# Mutations in a minibinder against a Streptomyces tetratricopeptide repeat protein

The target is a tetratricopeptide repeat protein from Streptomyces.

Target sequence: MPHYVQVLGPDHPDTLSTRHSLGRWRGEAGDAQGAAETLAELVPHFLRVLGPDHPDTLSTRRNHARWRGEAGDAQGAA

Starting minibinder: SESEEIISPREKKIIVSEFSKDIIESPNGKVRRLYERFLEEAKKVTSVDELIVAHVKFRRAVKEERASSS

The two are predicted to dock like this:
């Protein structure tokens, strides 16, 4: 079990925001599939905890769509 | 235990670059110093779990600073 889950809990807003940043950094580092999977898991949590209009929720949904497209486009574009 | 994920060299380079830009563009004062503190920590950590802890502490510190400034 990751230490940050033990300290803050999996649904803490700061944990969610940090994991969103990790997903984005991972995609920018070249792992579009890993980024898309990470962000897909986070979107329902952001919606429940912060609501649909929160800037971090919107950014997470946007980045999820971006990295999902990049993961699919990279496989298809080959 | 499951091996913890490590931060790849490319991920670290992106994190360092992003926060270096944020520091240059930060207004001033205590929030900028919080960004600098996180950047120093991010350069040192090697695991994803360590990075998460450091980043959460950074986010909390910024939130506290904004609350005291409001």
């Amino acid at each position: 079990m990751p230490h940050y889950v033990q300290v803050l809990g999996p649904d803490h807003p700061d944990t969610l925001s940090t994991r969103h940043s990790l997903g984005r950094w991972r995609g920018e580092a070249g792992d579009a599939q890993g980024a898309a999977e990470t962000l897909a898991e986070l979107v329902p949590h952001f919606l429940r905890v912060l609501g649909p209009d929160h800037p971090d929720t919107l950014s997470t949904r946007r980045n999820h769509a971006r990295w999902r497209g990049e993961a699919g486009d990279a496989q298809g574009a080959a | 235990s499951e091996s913890e994920e490590i931060i790849s060299p490319r991920e670290k380079k992106i994190i360092v670059s992003e926060f270096s830009k944020d520091i240059i563009e930060s207004p001033n004062g205590k929030v900028r110093r919080l960004y600098e503190r996180f950047l120093e920590e991010a350069k040192k950590v090697t695991s994803v779990d360590e990075l998460i802890v450091a980043h959460v502490k950074f986010r909390r510190a910024v939130k506290e600073e904004r609350a005291s400034s409001s």

All structures and binding effects here are computed, not measured, and may be mistaken.

Design 1. With Arg37Glu, Ser47Thr and His55Asn, the binder's predicted hold on the target loosens greatly. The original His55, on the binder's third helix, lies against target Thr18 and hydrogen-bonds to it, while the other two positions make no lasting contact. This points to His55, although the mutant cannot be placed reliably on the target. The starting sequence remains the template, the best design so far and the one mutated next.

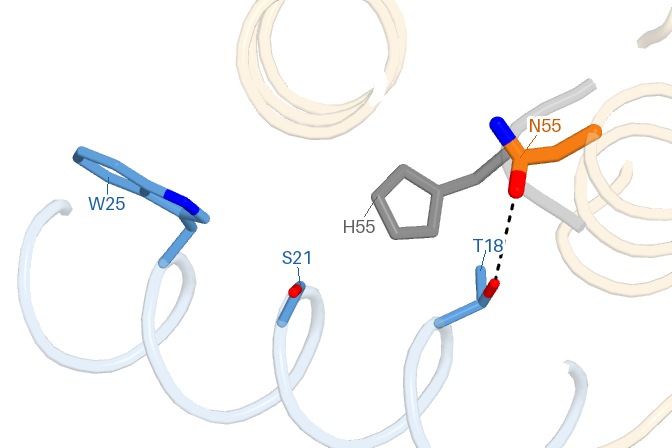
His55Asn near target Thr18, Ser21 and Trp25, with the old side chain gray, the new one orange and the target residues blue. Dashes in these pictures mark polar contacts in a single prediction; the text goes by what most predictions agree on, which may be fewer bonds.

Design 2. The combination of Glu11Lys, Glu18Leu and Val53Ile, compared with the template, is predicted to reduce affinity sharply. In the template, Glu11 forms a salt bridge with target Arg26, Glu18 pairs with target Arg24 and hydrogen-bonds to target Trp25, and Val53 touches target Tyr4. No dependable complex emerges for the mutant, plausibly because both arginines lose an acidic partner.

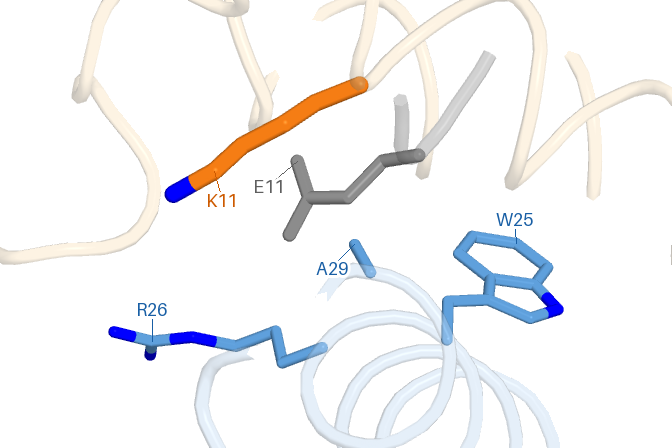
Glu11Lys beside target Trp25, Arg26 and Ala29.

Design 3. On this prediction, Glu11Met and Ile14Val would make binding stronger. Binder position 11 gives up its salt bridge to target Arg26 and its contact with Ala29, and the methionine lies along target Leu22, Trp25 and Arg26. Val14 keeps the isoleucine's contacts with target Trp25, Glu28 and Ala29. A flexible nonpolar chain may suit this patch better than a charge, though neither mutation is tested alone. Both enter the template.

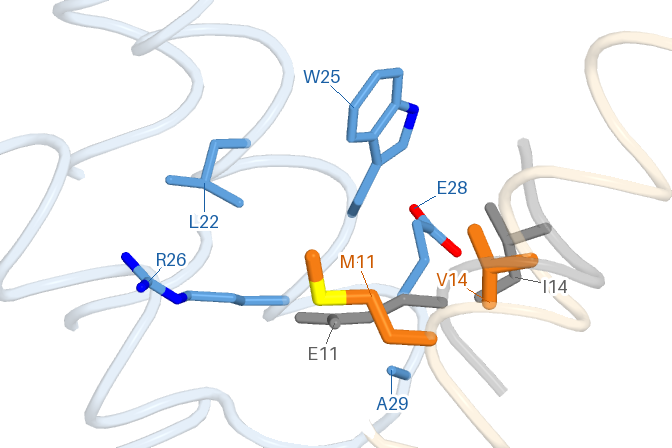
Glu11Met and Ile14Val with target Leu22, Trp25, Arg26, Glu28 and Ala29.

Design 4. Assuming the binder acquires Glu2Ile and Met11His, the complex is expected to be far less stable. Binder position 2 has no regular partner before or after. His11 still meets target Trp25 and Arg26 but misses Leu22, and binder Val48, Leu51 and Val53 lose their contacts with target Leu22, Trp25 and Tyr4, respectively. A rigid, polar ring may disturb packing that methionine accommodates. The template stands.

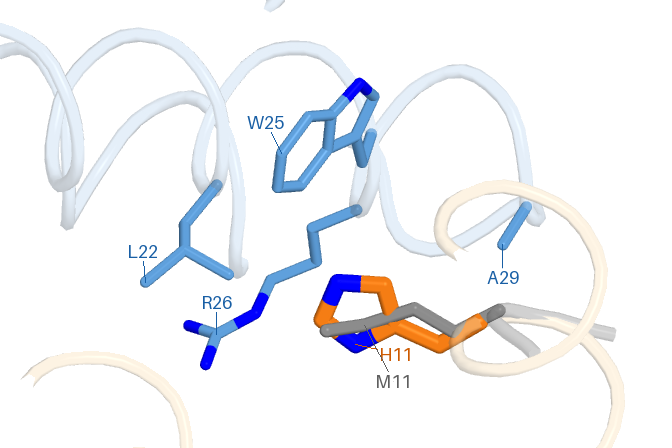
Met11His among target Leu22, Trp25, Arg26 and Ala29.

Design 5. With Glu18Asp and Phe19Tyr, the modelled hold on the target loosens. Asp18 keeps the salt bridge to target Arg24 and the hydrogen bond to Trp25, and Tyr19 rests on that tryptophan as phenylalanine does. Binder Asp49 even gains a hydrogen bond to the backbone of target His3. The contacts do not explain the decline, and neither mutation is kept.

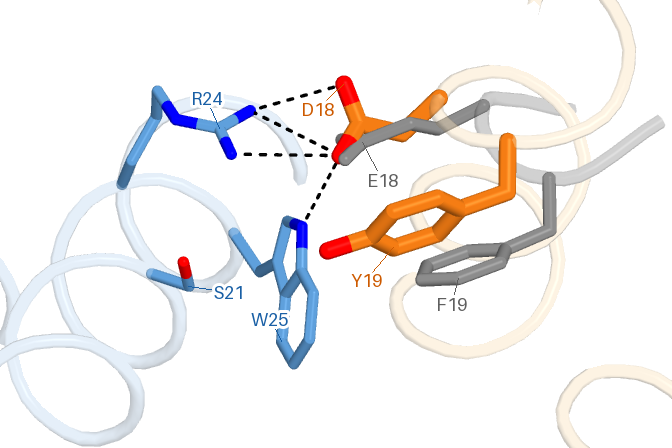
Glu18Asp and Phe19Tyr beside target Ser21, Arg24 and Trp25.

Design 6. Together, Glu18Ala, Val48Ile and His55Ala are predicted to reduce affinity far below the template's. There, Glu18 bonds to target Arg24 and Trp25, Val48 touches target Leu22, and His55 spans target Thr18 and Trp25. Alanine has no side-chain group for hydrogen bonding, so both contacting helices presumably lose a polar anchor. The mutant has no trustworthy position on the target and is set aside.

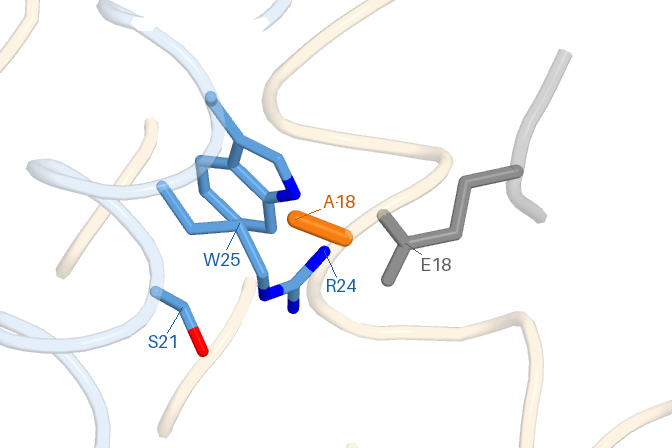
Glu18Ala, overlaid on the template's pose, with target Ser21, Arg24 and Trp25.

Design 7. By this calculation, Glu18Asp and Val53Phe would make binding weaker. Asp18 again preserves the bonds to target Arg24 and Trp25. Phe53 extends the valine's contact with target Tyr4 to His3 and Val7, and binder Asp49 gains a hydrogen bond to the backbone of that tyrosine. Broader contact is thus no guarantee of improvement. The shorter acid, shared with design 5, may hold its partners at a poorer angle. Neither mutation is kept.

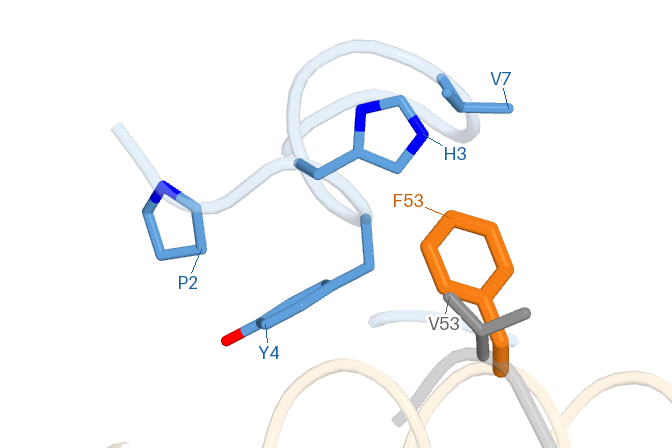
Val53Phe beside target Pro2, His3, Tyr4 and Val7.

Design 8. If the binder takes on Ile15Leu and Glu18Arg, the complex is predicted to be less stable. Leu15 stays against target Trp25. Arg18 finds a salt bridge with target Glu28, but abandons the glutamate's bonds to target Arg24 and Trp25 and brings a positive charge close to that arginine. The new ion pair probably fails to repay these costs, and the template is unchanged.

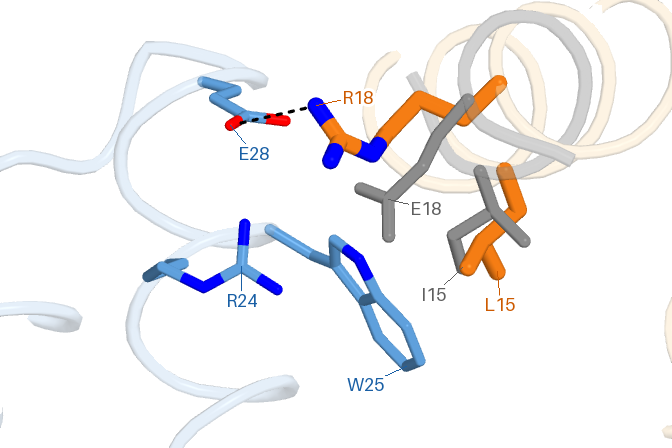
Glu18Arg and Ile15Leu with target Arg24, Trp25 and Glu28.

Design 9. With Ile15Phe and Glu18Lys, the binder's computed grip slackens. Phe15 maintains contact with target Trp25. Lys18 leans on the same ring and pairs with target Glu28, replacing the bonds to Arg24 and Trp25. Elsewhere, binder Asp49 gains hydrogen bonds to the backbone of target His3 and Tyr4, while binder Arg59 leaves target Ser17. Target Glu28 again seems a poor substitute for Arg24, and both mutations are dropped.

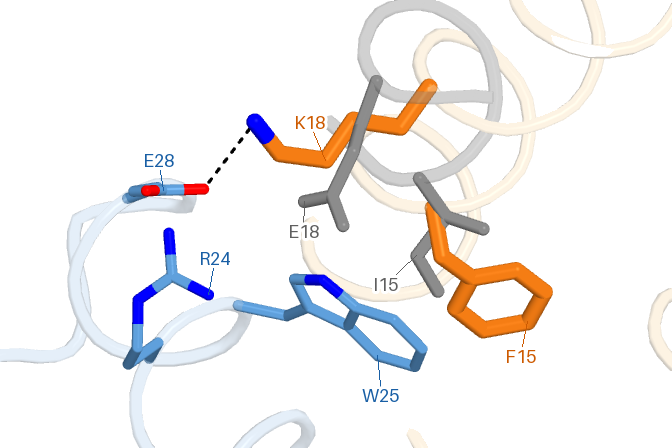
Glu18Lys and Ile15Phe with target Arg24, Trp25 and Glu28.

Design 10. Val14Asp with Phe19Trp, relative to the template, is predicted to lower affinity greatly. The template's Val14 sits against target Trp25, Glu28 and Ala29, and its Phe19 also touches that tryptophan. Aspartate would put a negative charge beside target Glu28, and the larger ring might crowd the site. Both ideas are conjecture, since no reliable bound structure results. The template stands.

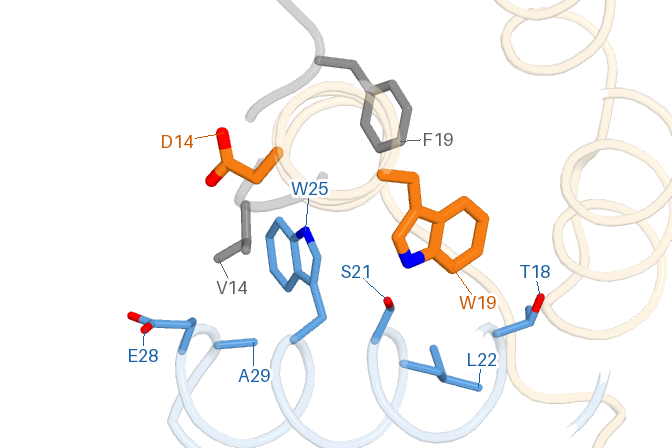
Val14Asp and Phe19Trp near target Thr18, Leu22, Trp25 and Glu28.

Design 11. On this prediction, Glu2Arg, Leu51Trp and Ile52Val would make binding much weaker. Binder position 2 still has no steady partner. Trp51 reaches target Thr18 and Leu22 as well as Trp25, and Val52 retains target Tyr4 and Thr18. However, binder Val48 parts from target Leu22, and binder Arg59 from target Ser17. The bulky indole may displace neighboring packing, or valine may fill its space less well. None is retained.

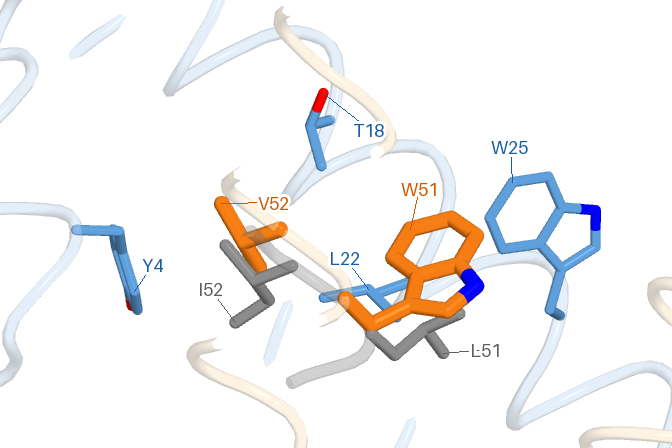
Ile52Val and Leu51Trp with target Tyr4, Thr18, Leu22 and Trp25.

Design 12. Should the binder acquire Glu5Leu and Glu18Gln, the complex is expected to lose stability. Glu5, in a binder loop, forms a salt bridge with target Arg26, whereas Leu5 makes no lasting contact. Gln18 hydrogen-bonds to target Arg24 and Trp25 but lacks the charge for a salt bridge. Charge pairing appears to matter at one or both sites, and the template keeps both glutamates.

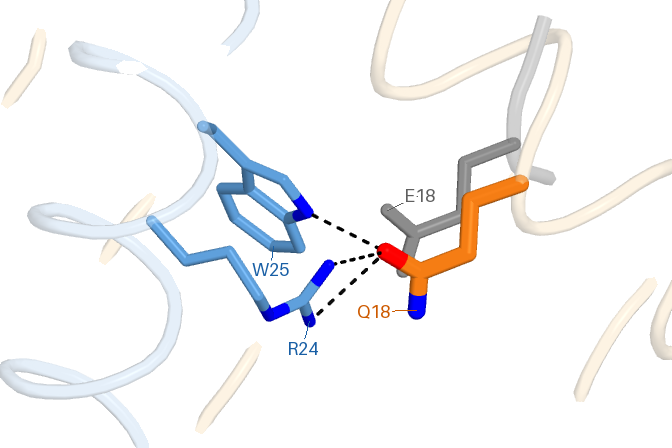
Glu18Gln beside target Arg24 and Trp25.

Design 13. With Val14Ala and Glu18Met, the predicted hold weakens. Ala14 still touches target Glu28 and Ala29 but falls short of Trp25. Met18 lies against target Trp25 and Glu28 without the glutamate's polar bonds, and binder Arg59 loses target Ser17. An exchange of glutamate for methionine accompanies a gain in design 3, but here packing seems not to compensate. The template is unchanged.

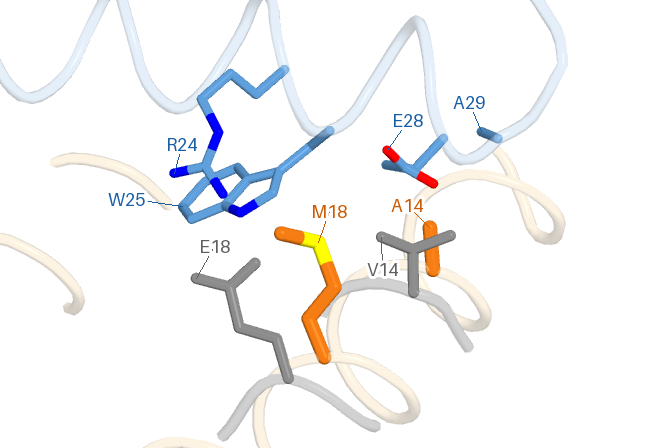
Val14Ala and Glu18Met with target Arg24, Trp25, Glu28 and Ala29.

Design 14. The set of Ile15Met, Ile52Ser and Arg60Leu, compared with the template, is predicted to reduce affinity severely. Before mutation, Ile15 touches target Trp25, Ile52 covers target Tyr4 and Thr18, and Arg60 pairs with target Asp14. Small, polar serine would supply little nonpolar cover and leucine cannot pair with an acid, so either could explain why no convincing complex forms. All three are discarded.

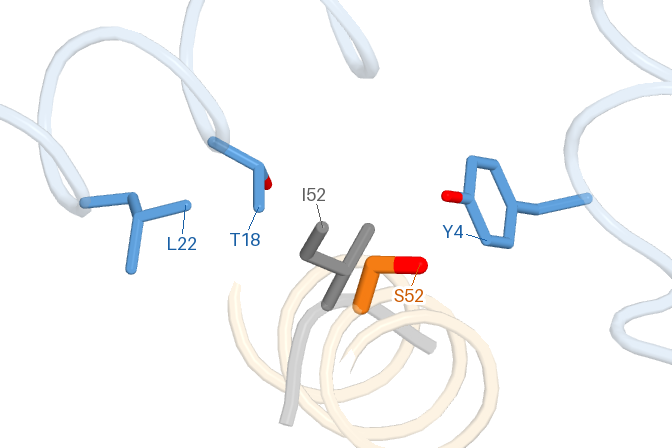
Ile52Ser, overlaid on the template's pose, with target Tyr4, Thr18 and Leu22.

Design 15. As modelled, Arg10Lys and Val48Ile would leave binding about the same. Lys10 touches target Ala29 as arginine does, and Ile48 takes over the valine's contact with target Leu22. Binder Arg59 gains a hydrogen bond to target Ser17 without evident benefit. Both mutations conserve side-chain character, which probably accounts for their tolerance, but neither joins the template here.

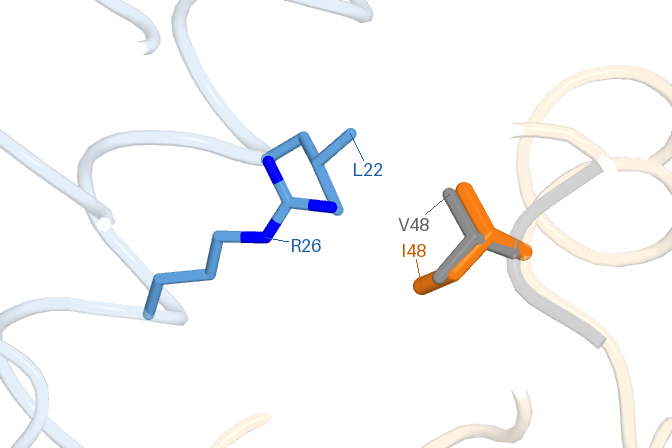
Val48Ile beside target Leu22 and Arg26.

Design 16. Assuming the binder acquires Asp49Glu and Ile52Leu, the complex is predicted to be more stable. Asp49 only grazes target Pro2 and Tyr4, whereas the longer Glu49 settles against target His3. Leu52 keeps target Tyr4 and Thr18 and adds Leu22, perhaps because leucine branches farther from the backbone than isoleucine. Either change could supply the gain, and both pass into the template.

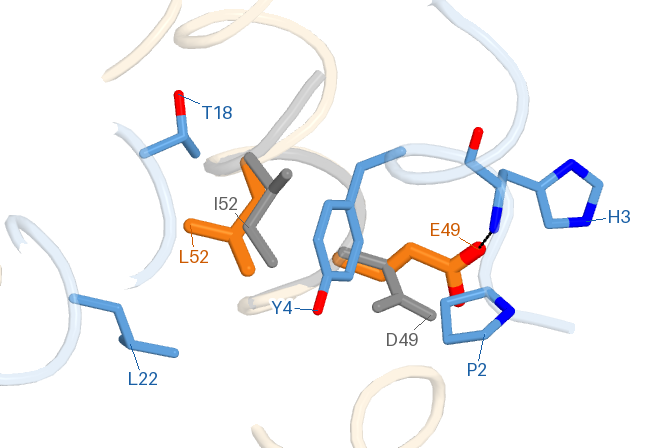
Ile52Leu and Asp49Glu with target Pro2, His3, Tyr4, Thr18 and Leu22.

Design 17. With Leu52Ile and His55Phe, the computed hold loosens greatly. Phe55 still touches target Thr18 and Trp25 but cannot make the histidine's hydrogen bond to the threonine. The binder shifts, and Ile52 trades target Tyr4 and Leu22 for Thr15 and Arg19. Binder Val56 leaves target Thr18, and binder Arg59 and Lys63 lose their salt bridges to target Asp14. The missing hydrogen bond may help keep the third helix in register. The template stands.

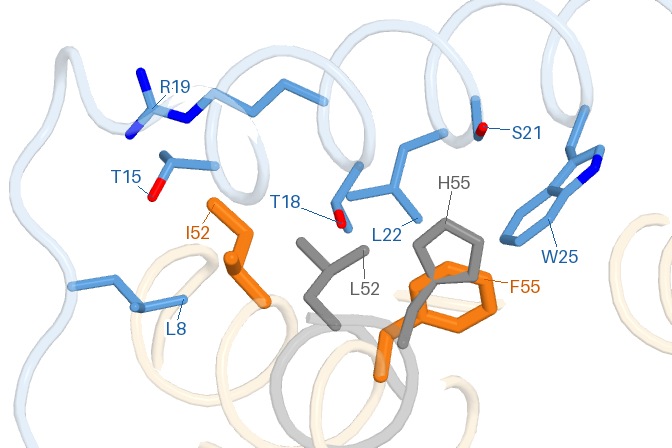
Leu52Ile and His55Phe among target Thr15, Thr18, Arg19, Leu22 and Trp25.

Design 18. Val53Pro with His55Phe is predicted to bring affinity far below the template's. Pro53 loses the valine's contact with target Tyr4, and Phe55 again lacks the hydrogen bond to target Thr18. The binder moves, separating its Glu5, Leu51 and Leu52 from target Arg26, Trp25 and Leu22, respectively. A second shift implicates Phe55, although proline, lacking a backbone amide hydrogen, can itself distort a helix. Neither is kept.

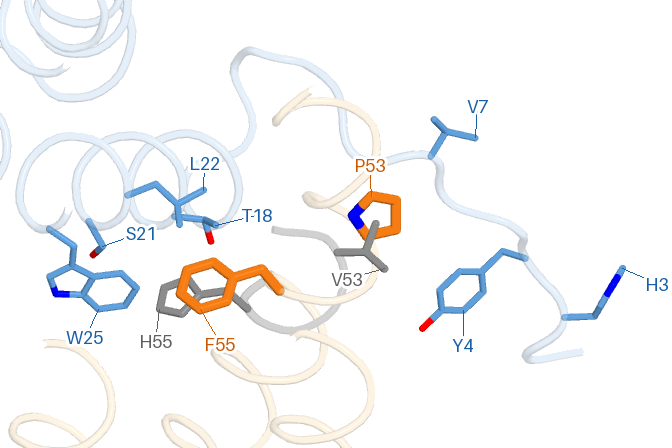
His55Phe and Val53Pro near target His3, Tyr4, Thr18 and Trp25.

Design 19. On this prediction, Arg10Lys, Asp22Asn and Lys63Arg would make binding stronger. Lys10 stays on target Ala29, binder position 22 has no steady partner in either form, and Arg63 inherits the salt bridge to target Asp14. Arginine's broad guanidinium group may engage the carboxylate better, but these unchanged contacts leave the cause open. All three mutations are carried forward.

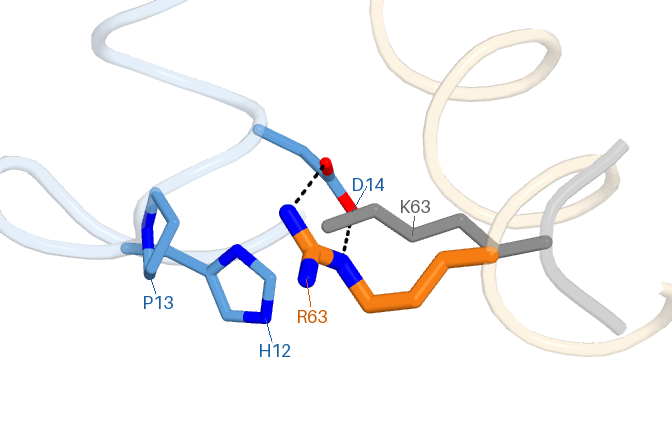
Lys63Arg beside target His12, Pro13 and Asp14.

Design 19 is the best overall and is predicted to bind far better than the starting minibinder. It carries Arg10Lys, Glu11Met, Ile14Val, Asp22Asn, Asp49Glu, Ile52Leu and Lys63Arg.

Final sequence: SESEEIISPKMKKVIVSEFSKNIIESPNGKVRRLYERFLEEAKKVTSVEELLVAHVKFRRAVREERASSS

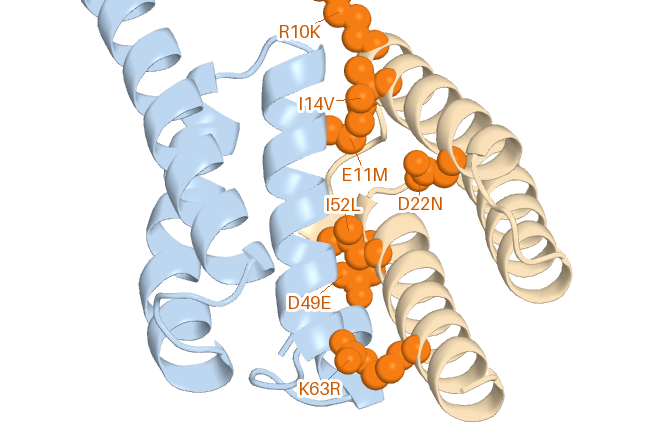
The final complex, with the target pale blue, the binder pale orange and the side chains that differ from the start as orange spheres.

The predictions favor a binder that surrounds target Trp25 and Leu22 with moderately sized nonpolar side chains and flanks them with polar anchors. Because the mutations always come in groups, each positional preference is an inference. On the binder's first helix, Met11, Val14 and Ile15 provide the nonpolar surface. Binder Glu18 bonds to target Arg24 and Trp25, and every design that replaces it fares worse, even with aspartate or glutamine. Binder Glu5 supplies an acid for target Arg26.

On the binder's third helix, the predictions favor aliphatic residues at 48, 51, 52 and 53, with leucine at 52 reaching target Tyr4, Thr18 and Leu22. The best design also places Glu49 against target His3, Val56 between target Tyr4 and Thr18, His55 in a hydrogen bond with that threonine, and Arg63 opposite target Asp14. The changes to avoid, on these predictions, are loss of binder Glu18 or His55, lysine or histidine at 11, an acid at 14, small residues at 52, bulky aromatics at 51 or 53, and proline within the contacting helix.